Biochemist: The target is dTDP-4-dehydrorhamnose 3,5-epimerase.

Target sequence: MNIIKTEIPDVLIFEPKVFGDDRGFFMESFNQRIFNEAVGKEVNFIQDNHSKSSKNVLRGLHYQLQPYAQGKLVRCVVGEVFDVAVDIRKDSPNYGKWVGVHLSAENKKQLWIPEGFAHGFYVLSDTAEFVYKTTNYYSPEHERSILWSDSELNIEWPVSPDCSPSLSSKDLAGKAFKDSDY

Starting binder: RPSYYEDMSPEEQARYDRRERYRKAFRVFNQLYGEAAERLQAGEPVSEEGEKALQRMAYWNMKALKAQ

Modelled complex:
Amino acid sequence: MNIIKTEIPDVLIFEPKVFGDDRGFFMESFNQRIFNEAVGKEVNFIQDNHSKSSKNVLRGLHYQLQPYAQGKLVRCVVGEVFDVAVDIRKDSPNYGKWVGVHLSAENKKQLWIPEGFAHGFYVLSDTAEFVYKTTNYYSPEHERSILWSDSELNIEWPVSPDCSPSLSSKDLAGKAFKDSDY
Amino acid sequence: RPSYYEDMSPEEQARYDRRERYRKAFRVFNQLYGEAAERLQAGEPVSEEGEKALQRMAYWNMKALKAQ
């Protein structure tokens, strides 16, 4: 397992060691001991999620309010996405900063998005299957959206000028970053 | 550019360069849109570039809602 620090030190990229030959590949996609050592604390994942999205779908920016905040370990198992984490912790030295990472079936990269971050992704391939572990259960009452195109965050989404991104009505109506209530 | 760029195939380099162009273009567009939206709400004049940004975002939102 290779661990890469991003511009926001709490946000980590995990690269599994891949063993392969003519028949396929094997990797240890998650190891609790290695993960806890890399993060520097005990992290318990209690829910796994799997989604499928078509090209140009944009989902986010999502978070859950305390005490239902979610840490997420995310990966793309089919296709490729541009994956984004935004620091929404008001006391953080990185408040309002974001990290964007390409996650794909080919690169097998995983992104650790700690509690106190908003998360989103943009689908670059014809289809993408996104798999992730969370540290807390889904709570629809505590789920919030920040606007994907927020001008303060100024996330550099790789949207083609010839394509329109596809978002849910909830995500289109996301709050301005400055008005978010984390 | 990342250090591994020179090790990419020509196709991979073209894909990387295209994605970087899209990211930069989106940043410019989103800045124009944000400024134009603020001016419009304040009742102030909007530049030609700002009007185009407003129209493009309105088009994108319309397309997304119709796909619901």
């Amino acid at each position: 397992m290779n661990i890469i620090k991003t511009e926001i030190p709490d946000v980590l990229i995990f690269e599994p060691k891949v063993f392969g030959d003519d028949r396929g590949f094997f990797m240890e996609s998650f190891n609790q001991r290695i993960f806890n050592e890399a993060v520097g604390k005990e992290v318990n994942f209690i829910q796994d999620n799997h989604s499928k999205s078509s090209k140009n779908v944009l989902r986010g920016l999502h978070y859950q309010l305390q005490p239902y905040a979610q840490g997420k370990l995310v990966r793309c198992v089919v296709g490729e996405v541009f994956d984004v984490a935004v620091d929404i912790r008001k006391d953080s030295p990185n408040y309002g900063k974001w990290v964007g990472v390409h996650l794909s079936a080919e690169n097998k990269k995983q992104l650790w998005i700690p509690e106190g971050f908003a998360h989103g992704f943009y689908v670059l391939s014809d289809t993408a299957e996104f798999v992730y572990k969370t540290t807390n259960y889904y709570s629809p009452e505590h789920e919030r959206s920040i606007l994907w195109s927020d001008s303060e965050l100024n996330i550099e989404w790789p949207v083609s000028p010839d394509c329109s991104p596809s978002l849910s009505s909830k995500d289109l109506a996301g709050k301005a970053f400055k008005d978010s209530d984390y | 550019r990342p250090s591994y760029y020179e090790d990419m195939s020509p196709e991979e380099q073209a894909r990387y360069d295209r994605r970087e162009r899209y990211r930069k273009a989106f940043r410019v567009f989103n800045q124009l849109y944000g400024e134009a939206a603020e001016r419009l709400q304040a009742g102030e004049p909007v530049s030609e570039e700002g009007e185009k940004a407003l129209q493009r975002m309105a088009y994108w939102n319309m397309k997304a809602l119709k796909a619901q």

Structural biologist: Every structure and effect on binding here is a computed estimate, not a measurement.

Biochemist: How does Y22F+N61L+Q68E affect the binder's hold on the target?

Structural biologist: The predicted complex is greatly destabilised, with no reliable pose. In the starting binder, Tyr22 lies along target residues Pro158 to Pro161, Asn61 grazes the target's Leu172, and Gln68 hydrogen-bonds to its Leu167 backbone. The mutations remove a hydroxyl, add a hydrophobic group and introduce a charge, but their effects can't be separated.

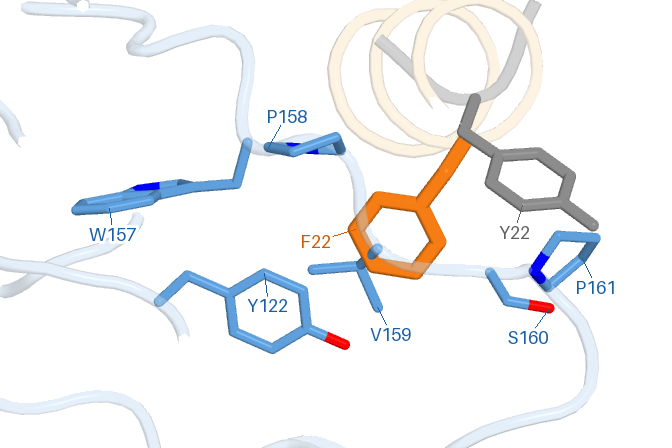
Y22F overlaid on the earlier pose near Pro158 to Pro161, with the old side chain gray, the new one orange and target residues blue. Only one of the repeated predictions is pictured each time, with dashes for its possible hydrogen bonds; the text follows the consensus of the predictions, so the two can differ.

Biochemist: Does binding rise with F26R+W60F+L65V?

Structural biologist: No, predicted binding falls steeply. The binder's Phe26 and Trp60 both rest against the target's Trp148 and Val159, while Leu65 meets its Ser169 and Leu172. Putting a charge into that hydrophobic patch while shrinking the other side chains may explain why no convincing pose remains.

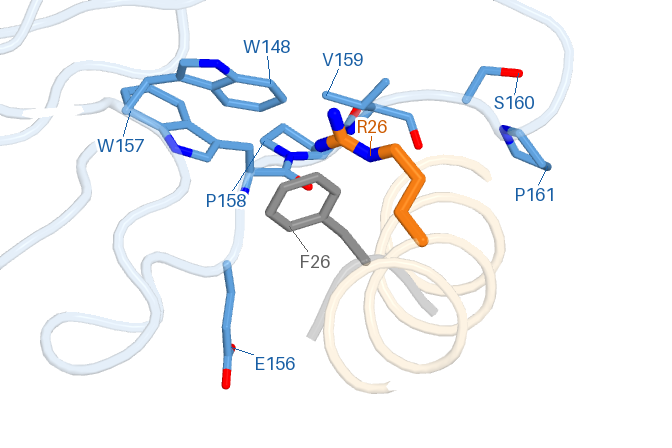
F26R overlaid on the earlier pose near target Trp148, Trp157 and Val159.

Biochemist: What is the net effect of N30A+G34Q+Q68M?

Structural biologist: A large predicted loss, leaving the binder's placement uncertain. Its Asn30 and Gln68 hydrogen-bond to the target backbone at Ser149 and Leu167, which alanine and methionine side chains can't reproduce. Gly34 only brushes the target's Ser151. Losing those bonds is a plausible cause, though no mutation is isolated.

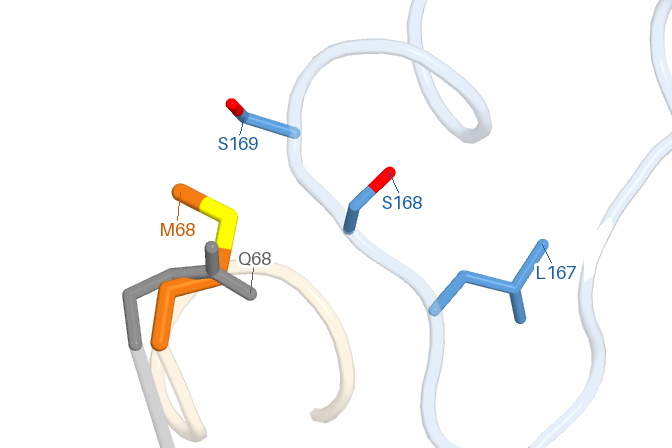
Q68M beside target Leu167, Ser168 and Ser169.

Biochemist: Is binding preserved, improved or reduced by R19Q+R27Y+M57E?

Structural biologist: Sharply reduced in the prediction, with no dependable pose. The binder's Arg19 and Arg27 form salt bridges with the target's Glu80 and Glu156, and Met57 leans on its Trp148. Removing those positive charges and placing a carboxylate by the tryptophan could each contribute.

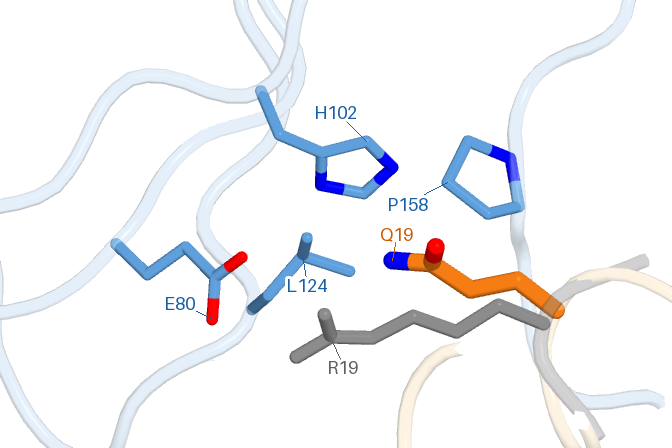
R19Q overlaid on the earlier pose near target Glu80 and His102.

Biochemist: Does W60Y sacrifice binding strength?

Structural biologist: Yes, predicted strength drops. On the binder's second helix, Tyr60 still touches the target's Trp148, Ser164 and Pro165, but loses Val159 and the hydrogen bond to the Cys163 backbone. The binder's Arg56 also leaves the target's Pro161. Tryptophan's broader ring seems to fill this site better, so the starting design remains the running best.

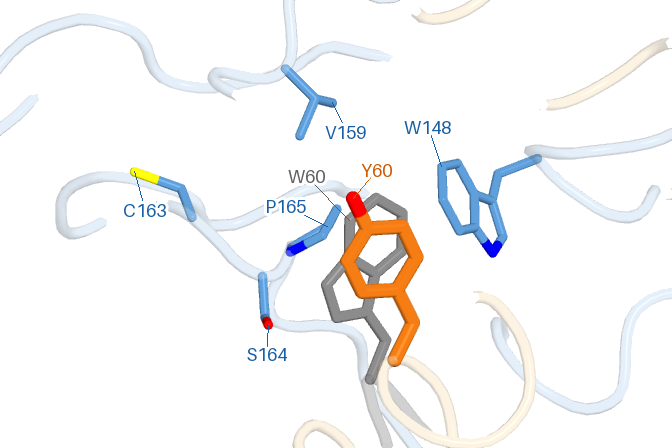
W60Y among target Trp148, Val159, Cys163, Ser164 and Pro165.

Biochemist: What does Y22N do to the bound state?

Structural biologist: It is predicted to stabilise it, making this the running best. On the first helix, Asn22 keeps the target's Pro158 and Val159 but gives up Ser160 and Pro161, and the binder's Arg56 loses Pro161 too. These contacts don't explain the gain.

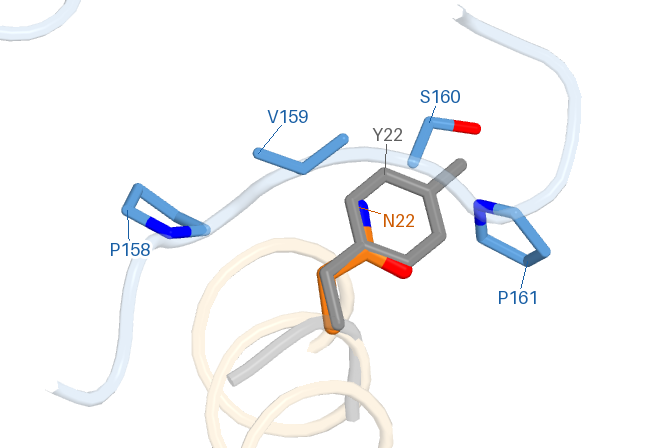
Y22N beside target Pro158 to Pro161.

Biochemist: Does binding go up after R23E?

Structural biologist: No, it is expected to fall drastically, and no trustworthy pose is left. The binder's Arg23 lies against the target's Phe82 and Pro158 and forms a salt bridge with Glu156. Glutamate is shorter and probably turns that attraction into repulsion.

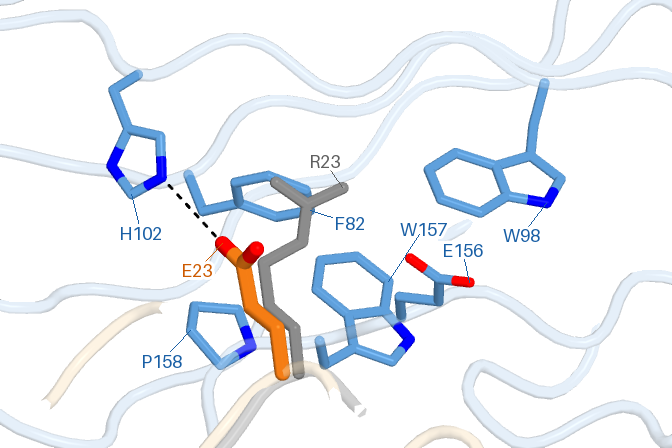
R23E near target Phe82, Glu156 and Pro158.

Biochemist: What is the net effect of giving the running best E12D?

Structural biologist: Essentially none is predicted. The binder's Glu12 sits near a like charge, the target's Glu106, while the shorter Asp12 makes no lasting contact. Any relief from repulsion appears too small to matter, so Glu12 stays.

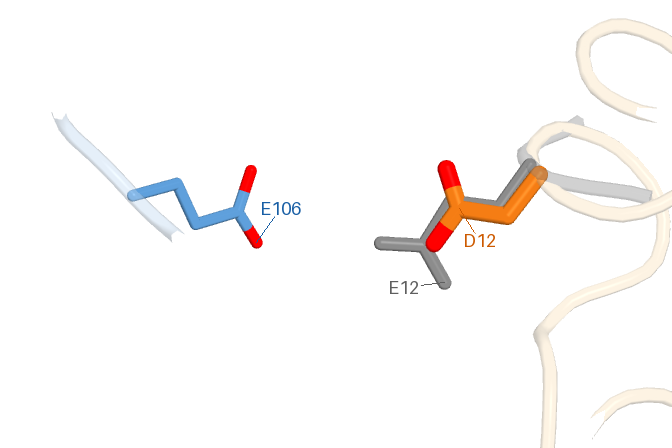
E12D near target Glu106.

Biochemist: Does G34H leave binding preserved, improved or reduced?

Structural biologist: Improved, by prediction, and it joins Asn22 in the running best. Where glycine hardly reached the target's Ser151, His34 rests against it and hydrogen-bonds to the Ser149 backbone. The binder's Asn22 also gains the target's Ser160, and Arg27 gains Asn154. A ring that can both pack and hydrogen-bond seems to suit this polar loop.

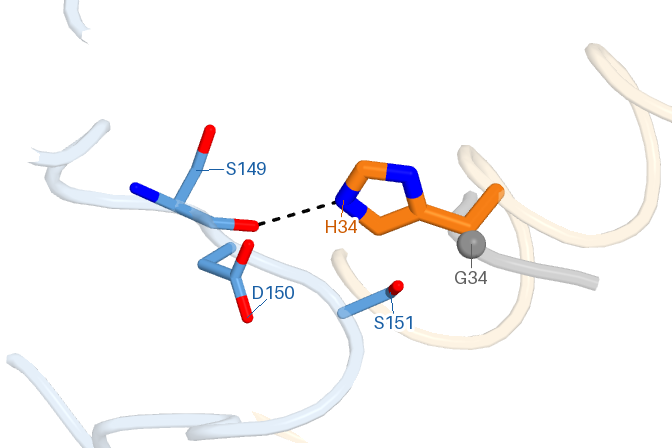
G34H beside target Ser149, Asp150 and Ser151.

Biochemist: Does E12A cost any binding strength?

Structural biologist: No, predicted strength is about the same. Ala12 removes the charge near the target's Glu106 and makes no stable contact. As with aspartate, this suggests the repulsion matters little, and Glu12 is kept.

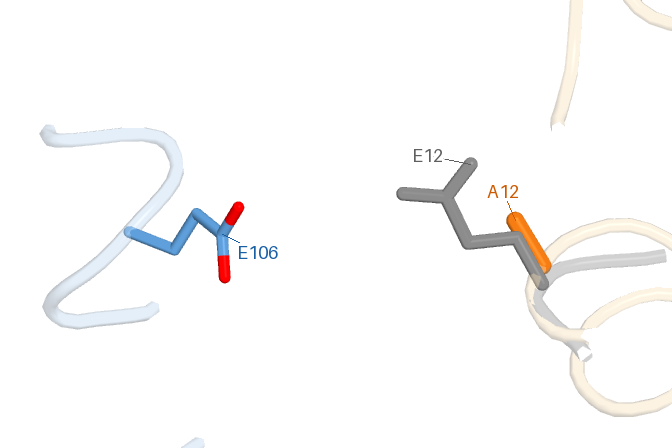
E12A near target Glu106.

Biochemist: How would you characterise the impact of K63R on the complex?

Structural biologist: Its modelled stability is practically unaltered. Lysine and arginine on the binder's second helix both lie against the target's Ser164. Either long, positive side chain apparently serves, and Lys63 stays.

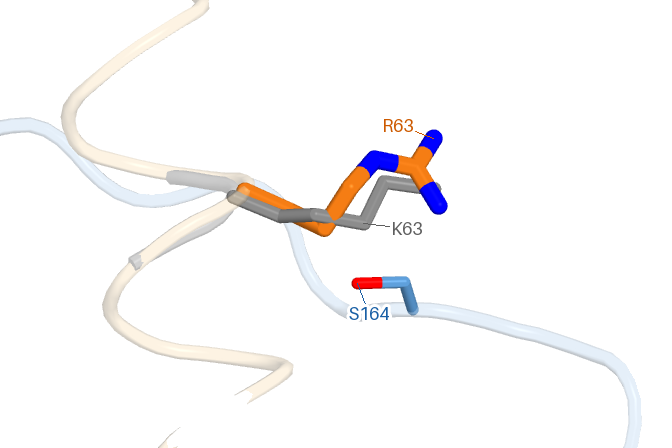
K63R beside target Ser164.

Biochemist: Does N22D raise binding?

Structural biologist: No, predicted binding stays roughly flat. Asp22 keeps the contacts with the target's Pro158, Val159 and Ser160 and adds a hydrogen bond to Ser160. The cost of stripping water from a carboxylate may offset that bond. The running best keeps Asn22.

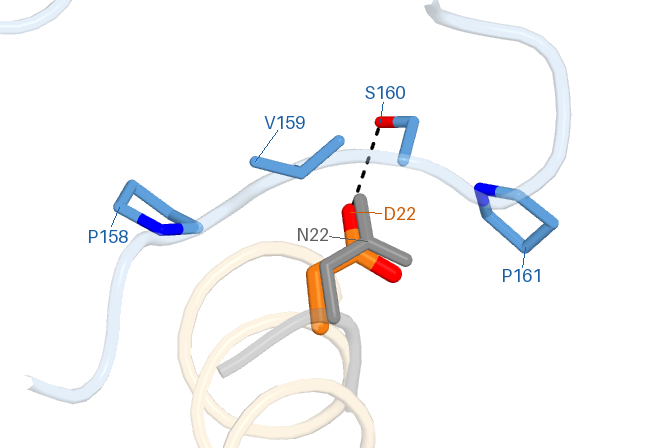
N22D beside target Pro158, Val159 and Ser160.

Biochemist: What does R19D+N30K+K63S do to binding overall?

Structural biologist: It brings a heavy predicted loss and no credible pose. Asp19 puts a negative charge where the binder paired with the target's Glu80. Lys30 replaces an amide that hydrogen-bonds to the target's Ser149 and Asn154, and Ser63 shortens the side chain meeting its Ser164. Any of these could contribute.

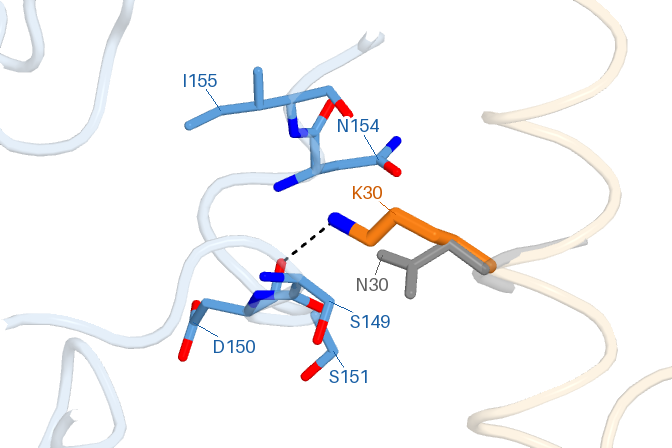
N30K near target Ser149 and Asn154.

Biochemist: Is binding preserved, improved or reduced following R19Y+R21A+N22Y?

Structural biologist: It is predicted to improve, and this design becomes the running best. Tyr19 gives up the salt bridge to the target's Glu80, keeps His102 and adds Leu124 and Pro158. The restored Tyr22 reaches the target's Pro161 again, while position 21 has no lasting contact either way. The binder's Tyr4 also settles against the target's Ile4, Ile13 and Lys109.

Broader packing may outweigh the lost salt bridge, but no single mutation can take the credit, especially since removing Tyr22 helped earlier.

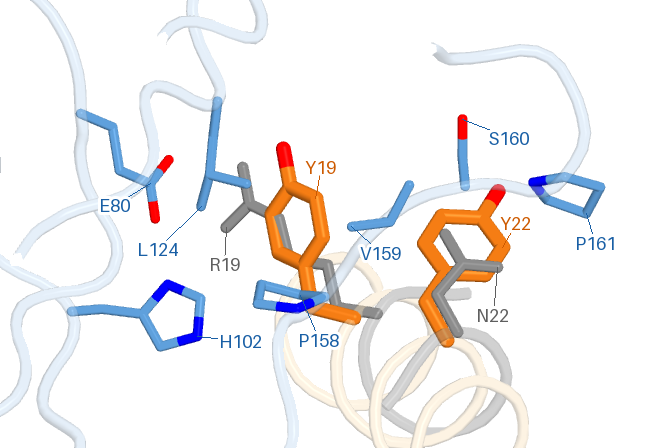
N22Y and R19Y near target His102, Leu124 and Pro158 to Pro161.

Biochemist: Is binding strength sacrificed by Y19L+F26N+Q31H?

Structural biologist: Yes, a great deal in the prediction, and the pose becomes unreliable. Leu19 removes the ring lying on the target's His102, Leu124 and Pro158. Asn26 puts a small polar group where phenylalanine covered its Trp148, Trp157 and Val159. The binder's Gln31 only skims the target's Asn154, so I suspect the lost rings, without being able to prove it.

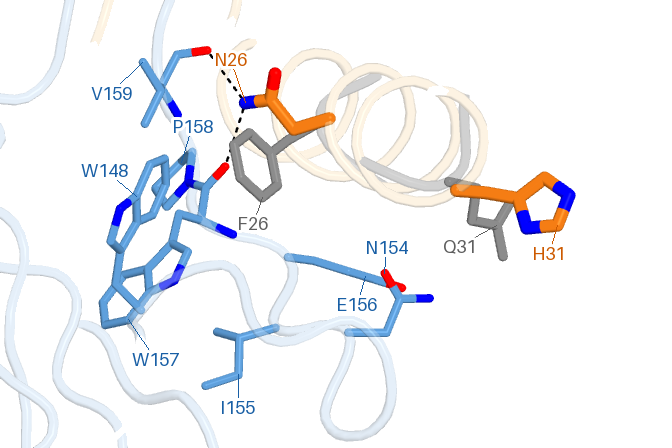
F26N and Q31H near target Trp148, Asn154, Trp157 and Val159.

Biochemist: How does the bound state respond to R15Q+R23L+Q31F?

Structural biologist: It is strongly destabilised in the model, with no well-defined pose. The binder's Arg15 forms salt bridges with the target's Glu80 and Glu106, and Arg23 with Glu156, which neither neutral replacement can do. Phe31 adds bulk at the marginal contact with the target's Asn154. The result fits a need for positive charge here, although the mutations are confounded.

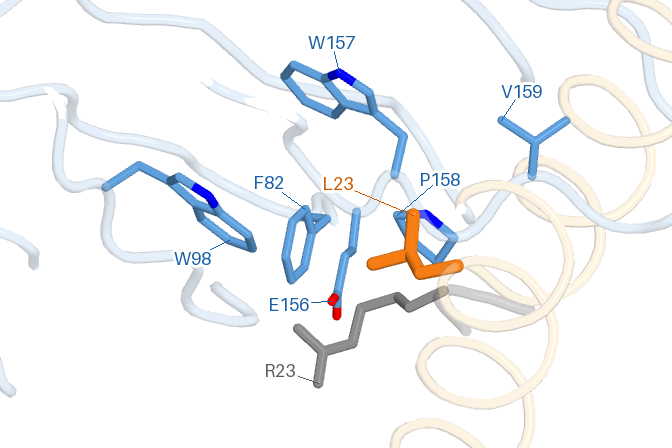
R23L overlaid on the earlier pose near target Phe82, Glu156 and Pro158.

Biochemist: Which design is best overall?

Structural biologist: The one from R19Y+R21A+N22Y, which differs from the start by R19Y+R21A+G34H because position 22 has returned to tyrosine. It is predicted to bind far better than the start, with a confidently modelled interface.

Final binder: RPSYYEDMSPEEQARYDRYEAYRKAFRVFNQLYHEAAERLQAGEPVSEEGEKALQRMAYWNMKALKAQ

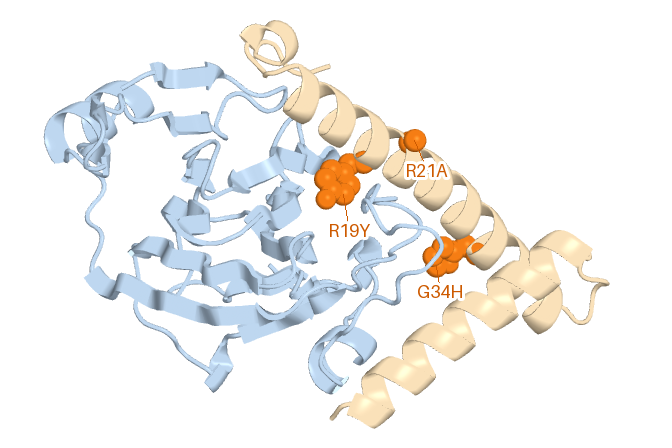
The final complex, with the target pale blue, the binder pale orange and side chains that differ from the start as orange spheres.

Biochemist: What does this target want from a binder?

Structural biologist: The predictions favor large aromatics against its Trp148 and Val159, supplied by the binder's Phe26 and Trp60. They also favor positive charge facing its glutamates, with Arg23 and Arg27 at Glu156, and Arg15 at Glu80 and Glu106. Its Ser149 loop suits hydrogen-bonding side chains such as Asn30 and His34, and Gln68 plays that role at the Leu167 backbone. Tyr19 offers broad packing across the target's His102, Leu124 and Pro158.

Single mutations give the firmest support to Arg23, His34 and Trp60; the rest relies on contacts and combined mutations. Binder positions 12, 22 and 63 tolerate the substitutions tried singly. The predictions argue against a negative charge at 23 or a smaller ring at 60 and, less certainly, against a polar residue at 26 or losing the amides at 30 and 68.